Scientist: This site on the acyl-ACP thioesterase from Eubacteriales mixes aromatic and aliphatic side chains on its strands with an arginine and several glutamates. How does a nanobody cover the greasy parts while accommodating the charges?

The target sequence is: MVSHGIKNKNTMIQAEVRNMGVPVFTAEHTKGVCQIMFEISDEMTNSDGRMSIGSLARQMQRITEIHFDQEAGLTGEELLAKGMSWVISWTNIELERLPTKGEKVILRIWPGKNKVNLYSRIYAMYTEAGEPLMATSSLFLLMDQNTRTVAAQPEEMKIMNPVIIAGEPNLPKLQQKFPKEYRNQLLRTVSTEEIDYNGHLNNSRYLDWTEALMDEDFYAEHKPKNIWVQYAKELREGENVKLQYVWEEDVMYLRGVHNGENSFLVKMMF

The starting nanobody is: QVQLVESGGGLVQPGRSLRLSCAASGYTLSNNILAWYRQAPGKQRELVASIDGGGFTRYADSVKGRFTISRDNGKNTVYLQMNSLKPEDTAVYYCNVFPGGYWGQGTQVTVSS

Predicted complex (target, then binder):
């Protein structure tokens, strides 16, 4: 990941973040709130001109790295050198609509209410004029790579709680029910292009895989309202994944299975 | 059940001020995006102002510097302070909460001499 070079300035040049193929017009970080502004490019869109969910997830990953690097005082690389890494447990994306090619959008992240060793993050995305497009909540934790268990926060790391909003956040219920039977199956192999700097499949790709399973005419005519992703086990280059999926009414359920275990689960509601 | 109730509208002369309120019930305001929209007769509904849980505010160009959106989560209420009102501000004003897409019934603002 290359977003570490962004230094909390409105003068941040588009070129500073271009090495992942996505331009950023501005990047700002103030008191634990981070935002970026960018234009929806051709490369970010499906054939219908709407931003793909995979591209949305990648932009969320980009701003999340900037945010954690600024807030925690340790980069992802420094954490990895200490035998730890950030991992995401789940994300819940709520959409008014997906932006289209040529729209300028503002994407923001800030901390939600923290719990012991659990790091809640809240996202919002807007048109340039300020109309809401997306609201997301995600849960992160630190993993000890040697024991593969939740790690305690290192002493030199600091996590700010800069934004305290009265009342509990309006979070989705954490329990999601998934079908016992999946009528459809597709085999997929993790490719080199999908690997991140940790040597694992970039988990934004789960959403690319999910979108690729959609009936093109249905997807062009319907807008997704809510996307739940649950992350269980990381995948590596060359590993085979069974994509098992089923539709129940306006809901698509998908699980990725590797060696008999769930790697991820997706619920997409229209 | 979620209910949003706008209040504070009325008839005022140009140059005066109004403060709109939107009280939420059945829904706790926290990390939501709150917005005020308006719709004048014969026109499309337009965004006036928005505020998120992180304190980000946005305003339509036509109201920048005159209107201020704010929230009081302790009172479960969002506000729109409207100063230096003009006849073109005449509209029904609606509050909106996202996610969920909840809308109030609206409050009329009429700016006329």
């Amino acid at each position: 990941m290359v977003s570490h070079g962004i230094k909390n300035k409105n003068t941040m040049i588009q070129a500073e973040v271009r090495n992942m193929g996505v331009p950023v017009f501005t990047a700002e970080h103030t008191k634990g709130v981070c935002q970026i502004m960018f234009e929806i490019s051709d490369e970010m869109t499906n054939s219908d001109g709407r931003m793909s969910i995979g591209s949305l997830a990648r932009q969320m990953q980009r701003i999340t790295e900037i945010h954690f690097d600024q807030e925690a005082g340790l980069t992802g690389e420094e954490l990895l050198a200490k035998g730890m890494s950030w991992v995401i447990s789940w994300t819940n994306i709520e959409l008014e609509r997906l932006p289209t090619k040529g729209e300028k959008v503002i994407l923001r992240i800030w901390p939600g209410k923290n719990k012991v060793n659990l790091y809640s993050r809240i996202y919002a995305m807007y048109t340039e004029a300020g109309e809401p497009l997306m609201a997301t909540s995600s849960l992160f934790l630190l993993m000890d790579q040697n024991t593969r268990t939740v790690a305690a926060q290192p002493e030199e790391m600091k996590i700010m709680n800069p934004v305290i909003i009265a009342g509990e956040p309006n979070l989705p219920k954490l329990q999601q029910k998934f079908p016992k039977e999946y009528r459809n199956q597709l085999l997929r192999t993790v490719s080199t292009e999908e690997i991140d700097y940790n040597g694992h499949l970039n988990n934004s790709r789960y959403l690319d895989w999910t979108e690729a399973l959609m009936d093109e005419d249905f997807y062009a005519e319907h807008k997704p309202k809510n996307i739940w992703v649950q992350y269980a086990k990381e995948l590596r280059e060359g590993e085979n994944v069974k994509l098992q999926y089923v539709w129940e009414e306006d809901v698509m359920y998908l699980r990725g299975v590797h060696n008999g275990e769930n790697s991820f689960l997706v619920k997409m509601m229209f | 059940q979620v209910q949003l109730v706008e209040s504070g509208g009325g008839l005022v002369q140009p140059g005066r001020s109004l403060r709109l309120s939107c009280a939420a019930s059945g829904y706790t305001l926290s990390n939501n995006i709150l917005a005020w929209y308006r719709q004048a007769p014969g026109k499309q509904r337009e965004l006036v102002a928005s505020i998120d849980g992180g304190g980000f505010t946005r305003y339509a160009d036509s109201v920048k510097g005159r209107f201020t959106i704010s929230r009081d989560n302790g009172k479960n209420t969002v506000y729109l302070q409207m100063n230096s009102l003009k006849p073109e501000d005449t509209a029904v004003y609606y509050c909106n909460v996202f996610p969920g897409g909840y809308w109030g019934q609206g409050t009329q603002v009429t700016v006329s001499s």

Colleague: We can follow that through edits, each made on the current lead, the best design so far, and compared with it. Every structure and outcome here is a computed prediction, and none is measured. Numbering runs sequentially along each chain, with no antibody scheme.

Scientist: What happens with G55→A, in the binder's CDR2?

Colleague: It is computed to be strongly unfavorable, so the lead stands. G55 only grazes the target's R108, and the alanine variant has no reliable placement on the target. So slight a contact doesn't explain so large a loss.

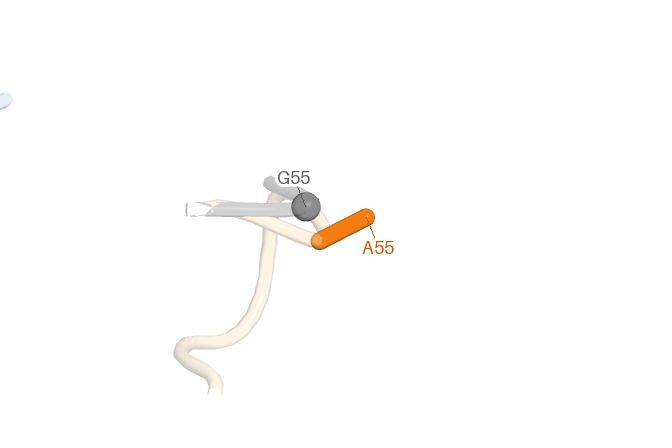
G55→A laid onto the earlier pose, with the old side chain gray and the new one orange; target residues are blue in close-ups, though none is near enough to draw here. Only one of the repeated predictions is pictured each time, with dashes for its possible hydrogen bonds; the text goes by what most predictions agree on, which may be fewer bonds.

Scientist: And D52→R, in the same loop?

Colleague: That step is computed to be strongly unfavorable too. The binder's D52 forms a salt bridge with target R108, lies against W110 and Y126, and hydrogen-bonds to Y126. With arginine, no dependable pose emerges, plausibly because a bulky positive group now faces another positive charge. D52 stays.

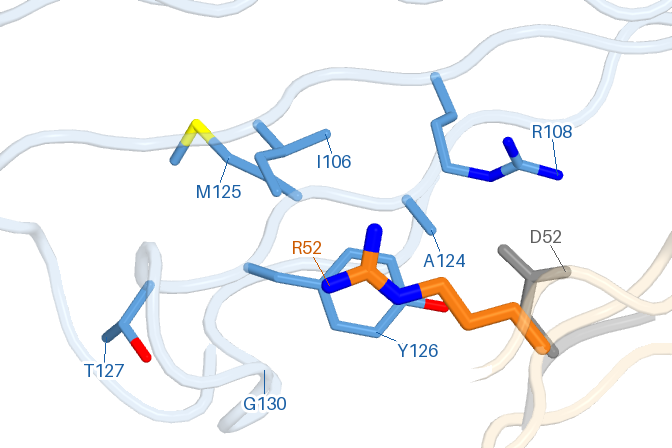
D52→R laid onto the earlier pose, near target I106, R108, A124 and Y126.

Scientist: What about F98→S, in CDR3?

Colleague: The computed effect is very unfavorable, and the edit is dropped. The binder's phenylalanine rests across target residues E94 to E96 and P132 to A135. Serine is small and polar, so it probably leaves that broad patch uncovered, though the variant's pose is too uncertain to tell.

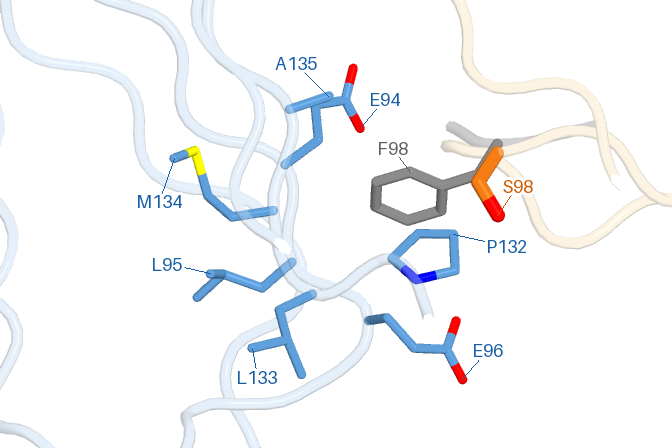
F98→S laid onto the earlier pose, with target E94 to E96 and P132 to A135.

Scientist: How does S50→D fare in CDR2?

Colleague: It is computed to be strongly unfavorable, so serine remains. S50 hydrogen-bonds to the backbone of target G130, while the aspartate variant cannot be placed with confidence. I infer that a larger, charged group is hard to accommodate so close to the target's backbone.

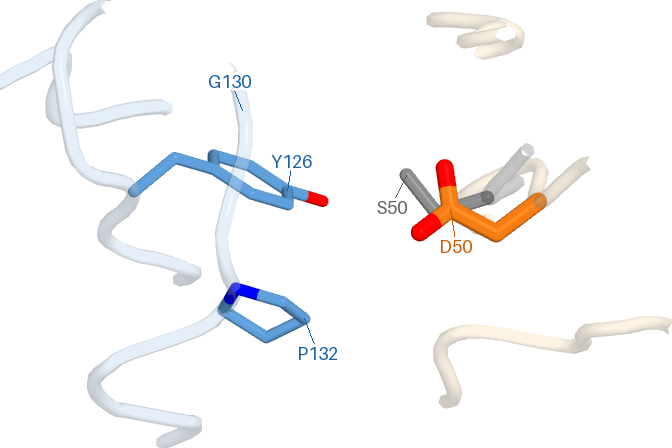
S50→D beside target Y126, G130 and P132.

Scientist: In CDR1, what does N31→L do?

Colleague: Leucine is computed to be unfavorable and isn't kept. N31 sits against target I122 and P169, and the variant has no trustworthy pose. Those nonpolar neighbors might seem to invite leucine, but asparagine's shape or polar amide may suit the spot better.

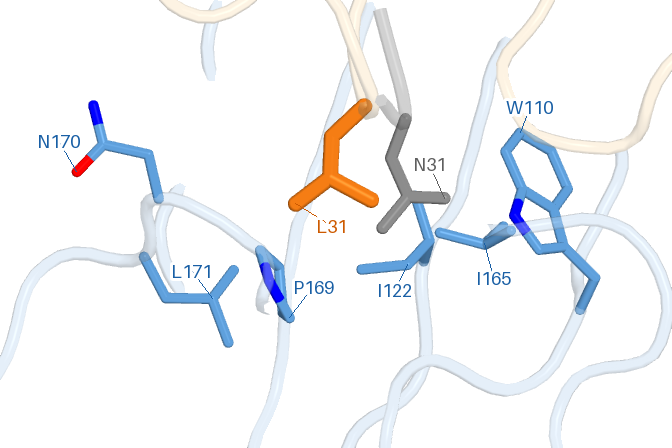
N31→L among target W110, I122, I165 and P169.

Scientist: And Y27→D, also in CDR1?

Colleague: That is computed to be very unfavorable, leaving the lead unchanged. The binder's Y27 leans on target N170, and with aspartate the complex becomes uncertain. The ring may supply useful surface or support its own loop, and a short acid would do either poorly.

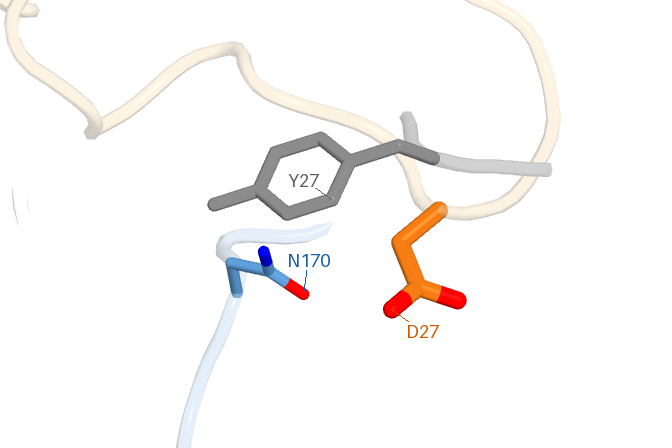
Y27→D laid onto the earlier pose, with target N170.

Scientist: What comes of D52→N?

Colleague: It is computed to be strongly unfavorable, and is set aside. Asparagine has nearly the shape of aspartate and can still hydrogen-bond, but it cannot form the salt bridge to target R108. The variant has no reliable pose, which suggests that the charge itself matters.

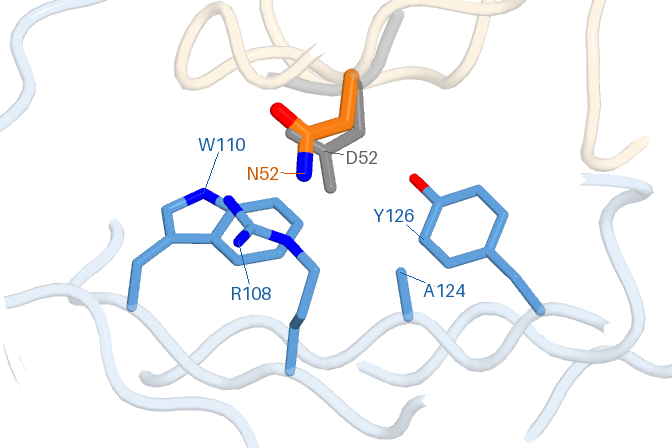
D52→N laid onto the earlier pose, with target R108, W110, A124 and Y126.

Scientist: And D52→E?

Colleague: Glutamate is also computed to be strongly unfavorable, so aspartate stays. The charge is preserved, yet the pose is again uncertain. The extra methylene probably puts the carboxylate where it cannot meet target R108 and Y126 together, so reach seems to matter as well as charge.

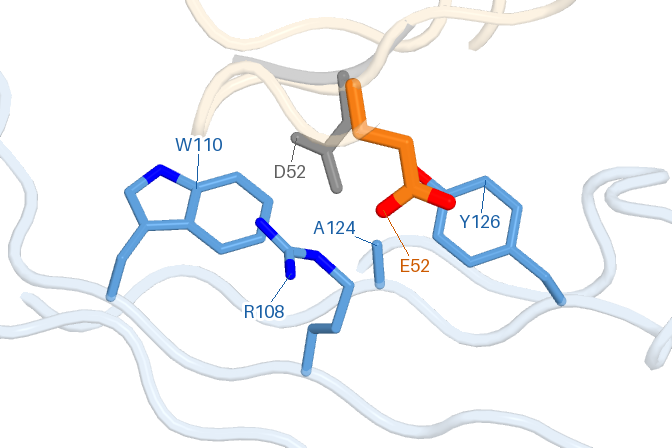
D52→E laid onto the earlier pose, beside target R108, W110, A124 and Y126.

Scientist: How about D52→P?

Colleague: The step is computed to be very unfavorable, and the starting design remains the lead. Proline's side chain offers neither a charge for target R108 nor a hydrogen bond for Y126, and it restricts the backbone. Any of these could contribute, but there is no dependable pose to inspect.

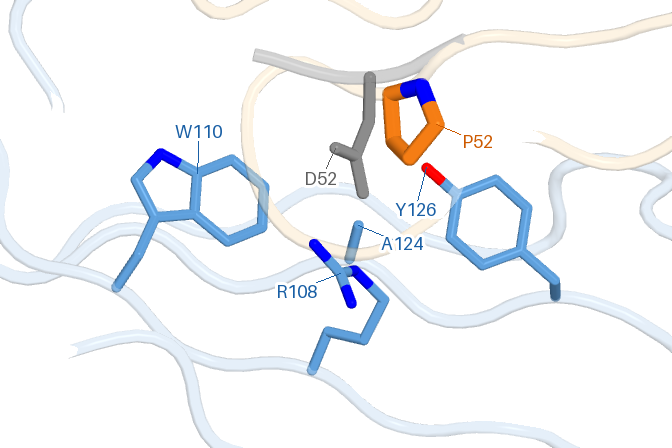
D52→P laid onto the earlier pose, near target R108, W110, A124 and Y126.

Scientist: What does N32→R do in CDR1?

Colleague: It is computed to be favorable and joins the current lead. Both the old and new side chains only brush target N170. Elsewhere, binder L47 loses its packing against target G130, and binder S50 loses its hydrogen bond there, so the contacts don't explain the gain. A positive charge may suit the neighborhood of target E94, but no salt bridge appears in this step.

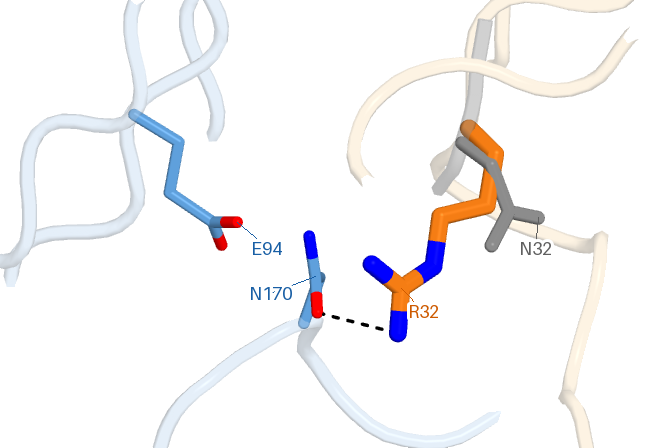
N32→R with target E94 and N170.

Scientist: With R32 in place, what does D52→P give?

Colleague: It is computed to be unfavorable, so D52 is retained. This time there is a pose, though a shifted one. Proline still touches target Y126, but the hydrogen bond to it, the R108 salt bridge and the W110 contact are gone. Binder I33 trades target A124 for P169, and binder F98 gains contact with target E94. Meanwhile, binder N31 leaves target I122, and binder G54 loses its backbone hydrogen bond to R108. The new packing apparently cannot make up for those losses.

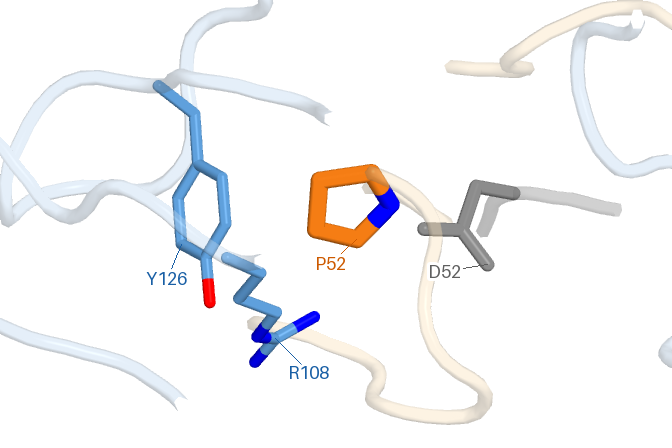
D52→P with the old binder laid onto the new pose, showing target R108 and Y126.

Scientist: What about R32→H in CDR1 together with G55→L in CDR2?

Colleague: The pair is computed to be about neutral, and the lead keeps R32 and G55. Histidine gives up the faint touch on target N170 and makes no lasting contact. Leucine lies against target I165, whereas glycine only grazed R108, and binder L47 and S50 regain their contacts with target G130. The edits might offset each other or both matter little. Either way, position 55 can hold a side chain in this setting, despite the alanine result.

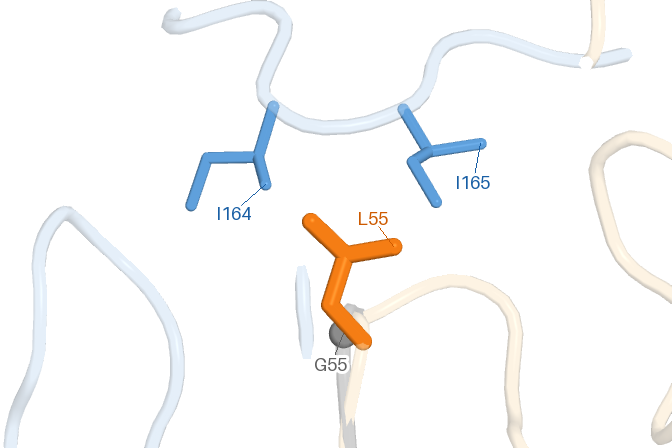
G55→L beside target I164 and I165.

Scientist: How does N31→K turn out?

Colleague: Lysine is computed to be unfavorable, and N31 stays. Both residues rest against target I122, and binder L47 regains target G130, so the contacts leave the loss unexplained. Taken with leucine, it hints that a compact, neutral, polar side chain fits here.

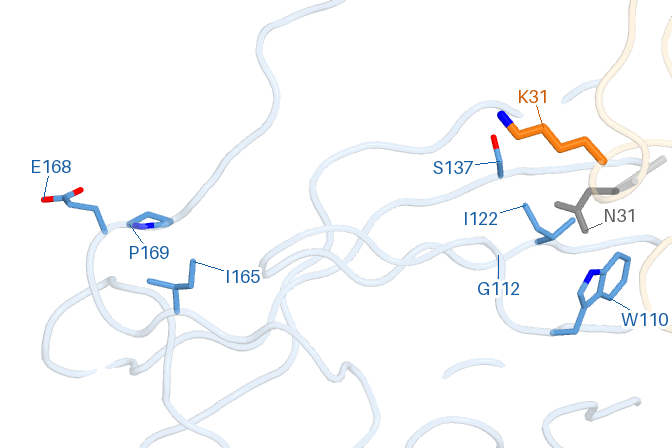
N31→K among target W110, I122, I165, E168 and P169.

Scientist: And next door, S30→G?

Colleague: That edit is computed to be favorable, and is carried forward with R32. In the lead it replaces, S30 only skims target A166, G167 and E168. Glycine just skims G167, while binder L47 recovers its packing against target G130. Glycine's backbone freedom may help CDR1 settle, but these small contact changes don't establish a cause.

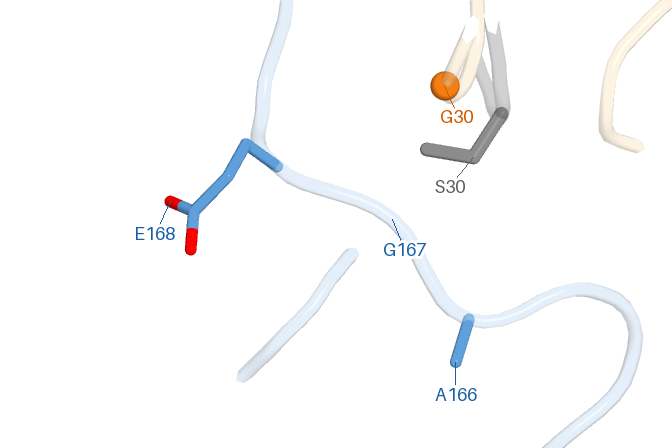
S30→G near target A166, G167 and E168.

Scientist: What happens with G54→T and Y59→G together, both in CDR2?

Colleague: Together they are computed to be favorable, and both enter the current lead. G54 offered a backbone hydrogen bond to target R108. Threonine also hydrogen-bonds to R108, and it nestles against target V33, W110 and I164. Having both a hydroxyl and a methyl group, it plausibly suits this mixed patch. Binder Y59 had no persistent contact, and glycine there only brushes target A129.

Elsewhere, binder S50 regains its hydrogen bond to target G130, binder R58 gains packing against target I106, and binder F98 against target E94. Binder Y37 loses a hydrogen bond to target E131. Neither edit appears alone, so the credit belongs to the pair.

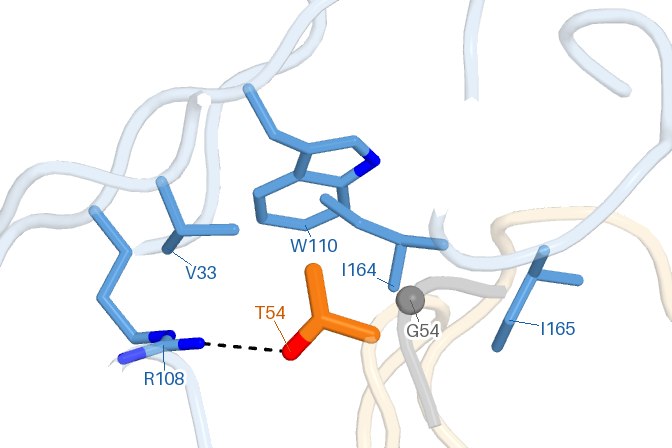
G54→T with target V33, R108, W110, I164 and I165.

Scientist: What does P99→G do in CDR3?

Colleague: It is computed to be unfavorable, so proline stays. P99 sits against target E94, A135 and L171, whereas glycine scarcely reaches E94. Binder R32 gains a salt bridge with E94, but binder D52 loses its packing against target Y126, and binder R58 against target I106. Proline probably supplies both surface and stiffness next to F98, which the new charge pair doesn't replace.

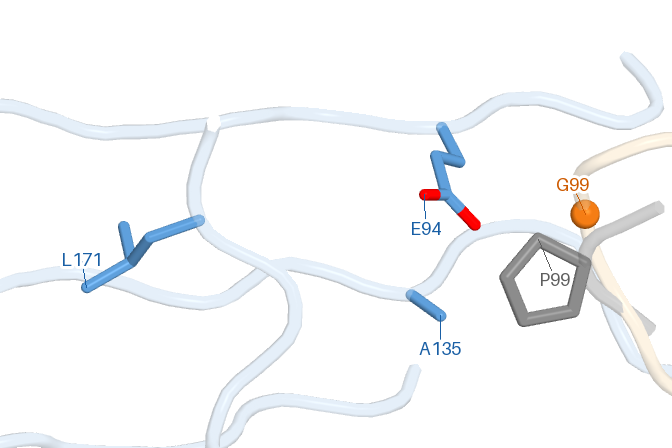
P99→G with target E94, A135 and L171.

Scientist: Which design comes out best overall?

Colleague: The one carrying S30→G, N32→R, G54→T and Y59→G. It is computed to be far more favorable than the start, and its interface is predicted with confidence.

Its sequence is: QVQLVESGGGLVQPGRSLRLSCAASGYTLGNRILAWYRQAPGKQRELVASIDGTGFTRGADSVKGRFTISRDNGKNTVYLQMNSLKPEDTAVYYCNVFPGGYWGQGTQVTVSS

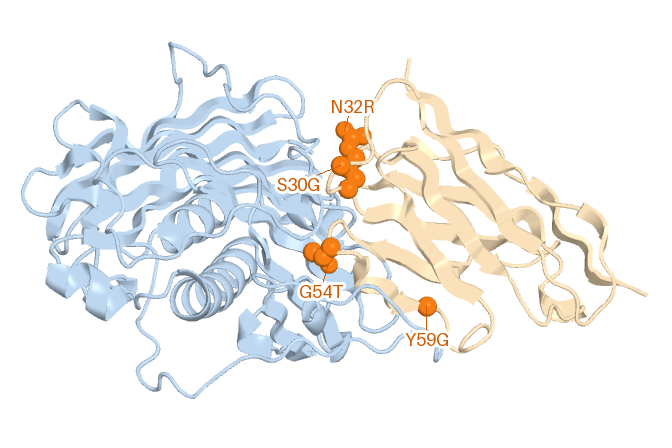
The whole final complex, with the target pale blue, the binder pale orange and the side chains that differ from the start as orange spheres.

Scientist: So what does this target want from a binder?

Colleague: The predictions favor a short acid at binder position 52, paired with target R108 and Y126, and a broad aromatic ring at 98 followed by proline, covering the patch around target E94 and A135. They favor keeping tyrosine at 27, a small hydroxyl at 50 and asparagine at 31, which in the final model hydrogen-bonds to target W110. Binder I33, L47, F56 and R58 also line the interface, though no step tests them.

Around that core, the predictions favor glycine at 30, arginine at 32, and threonine at 54 together with glycine at 59. They argue against changing the charge or reach of D52, shrinking F98 or P99, putting aspartate at 27 or 50, and putting leucine or lysine at 31. Position 55 calls for caution, since alanine alone is computed to be strongly unfavorable in the starting design, while leucine is tolerated alongside H32.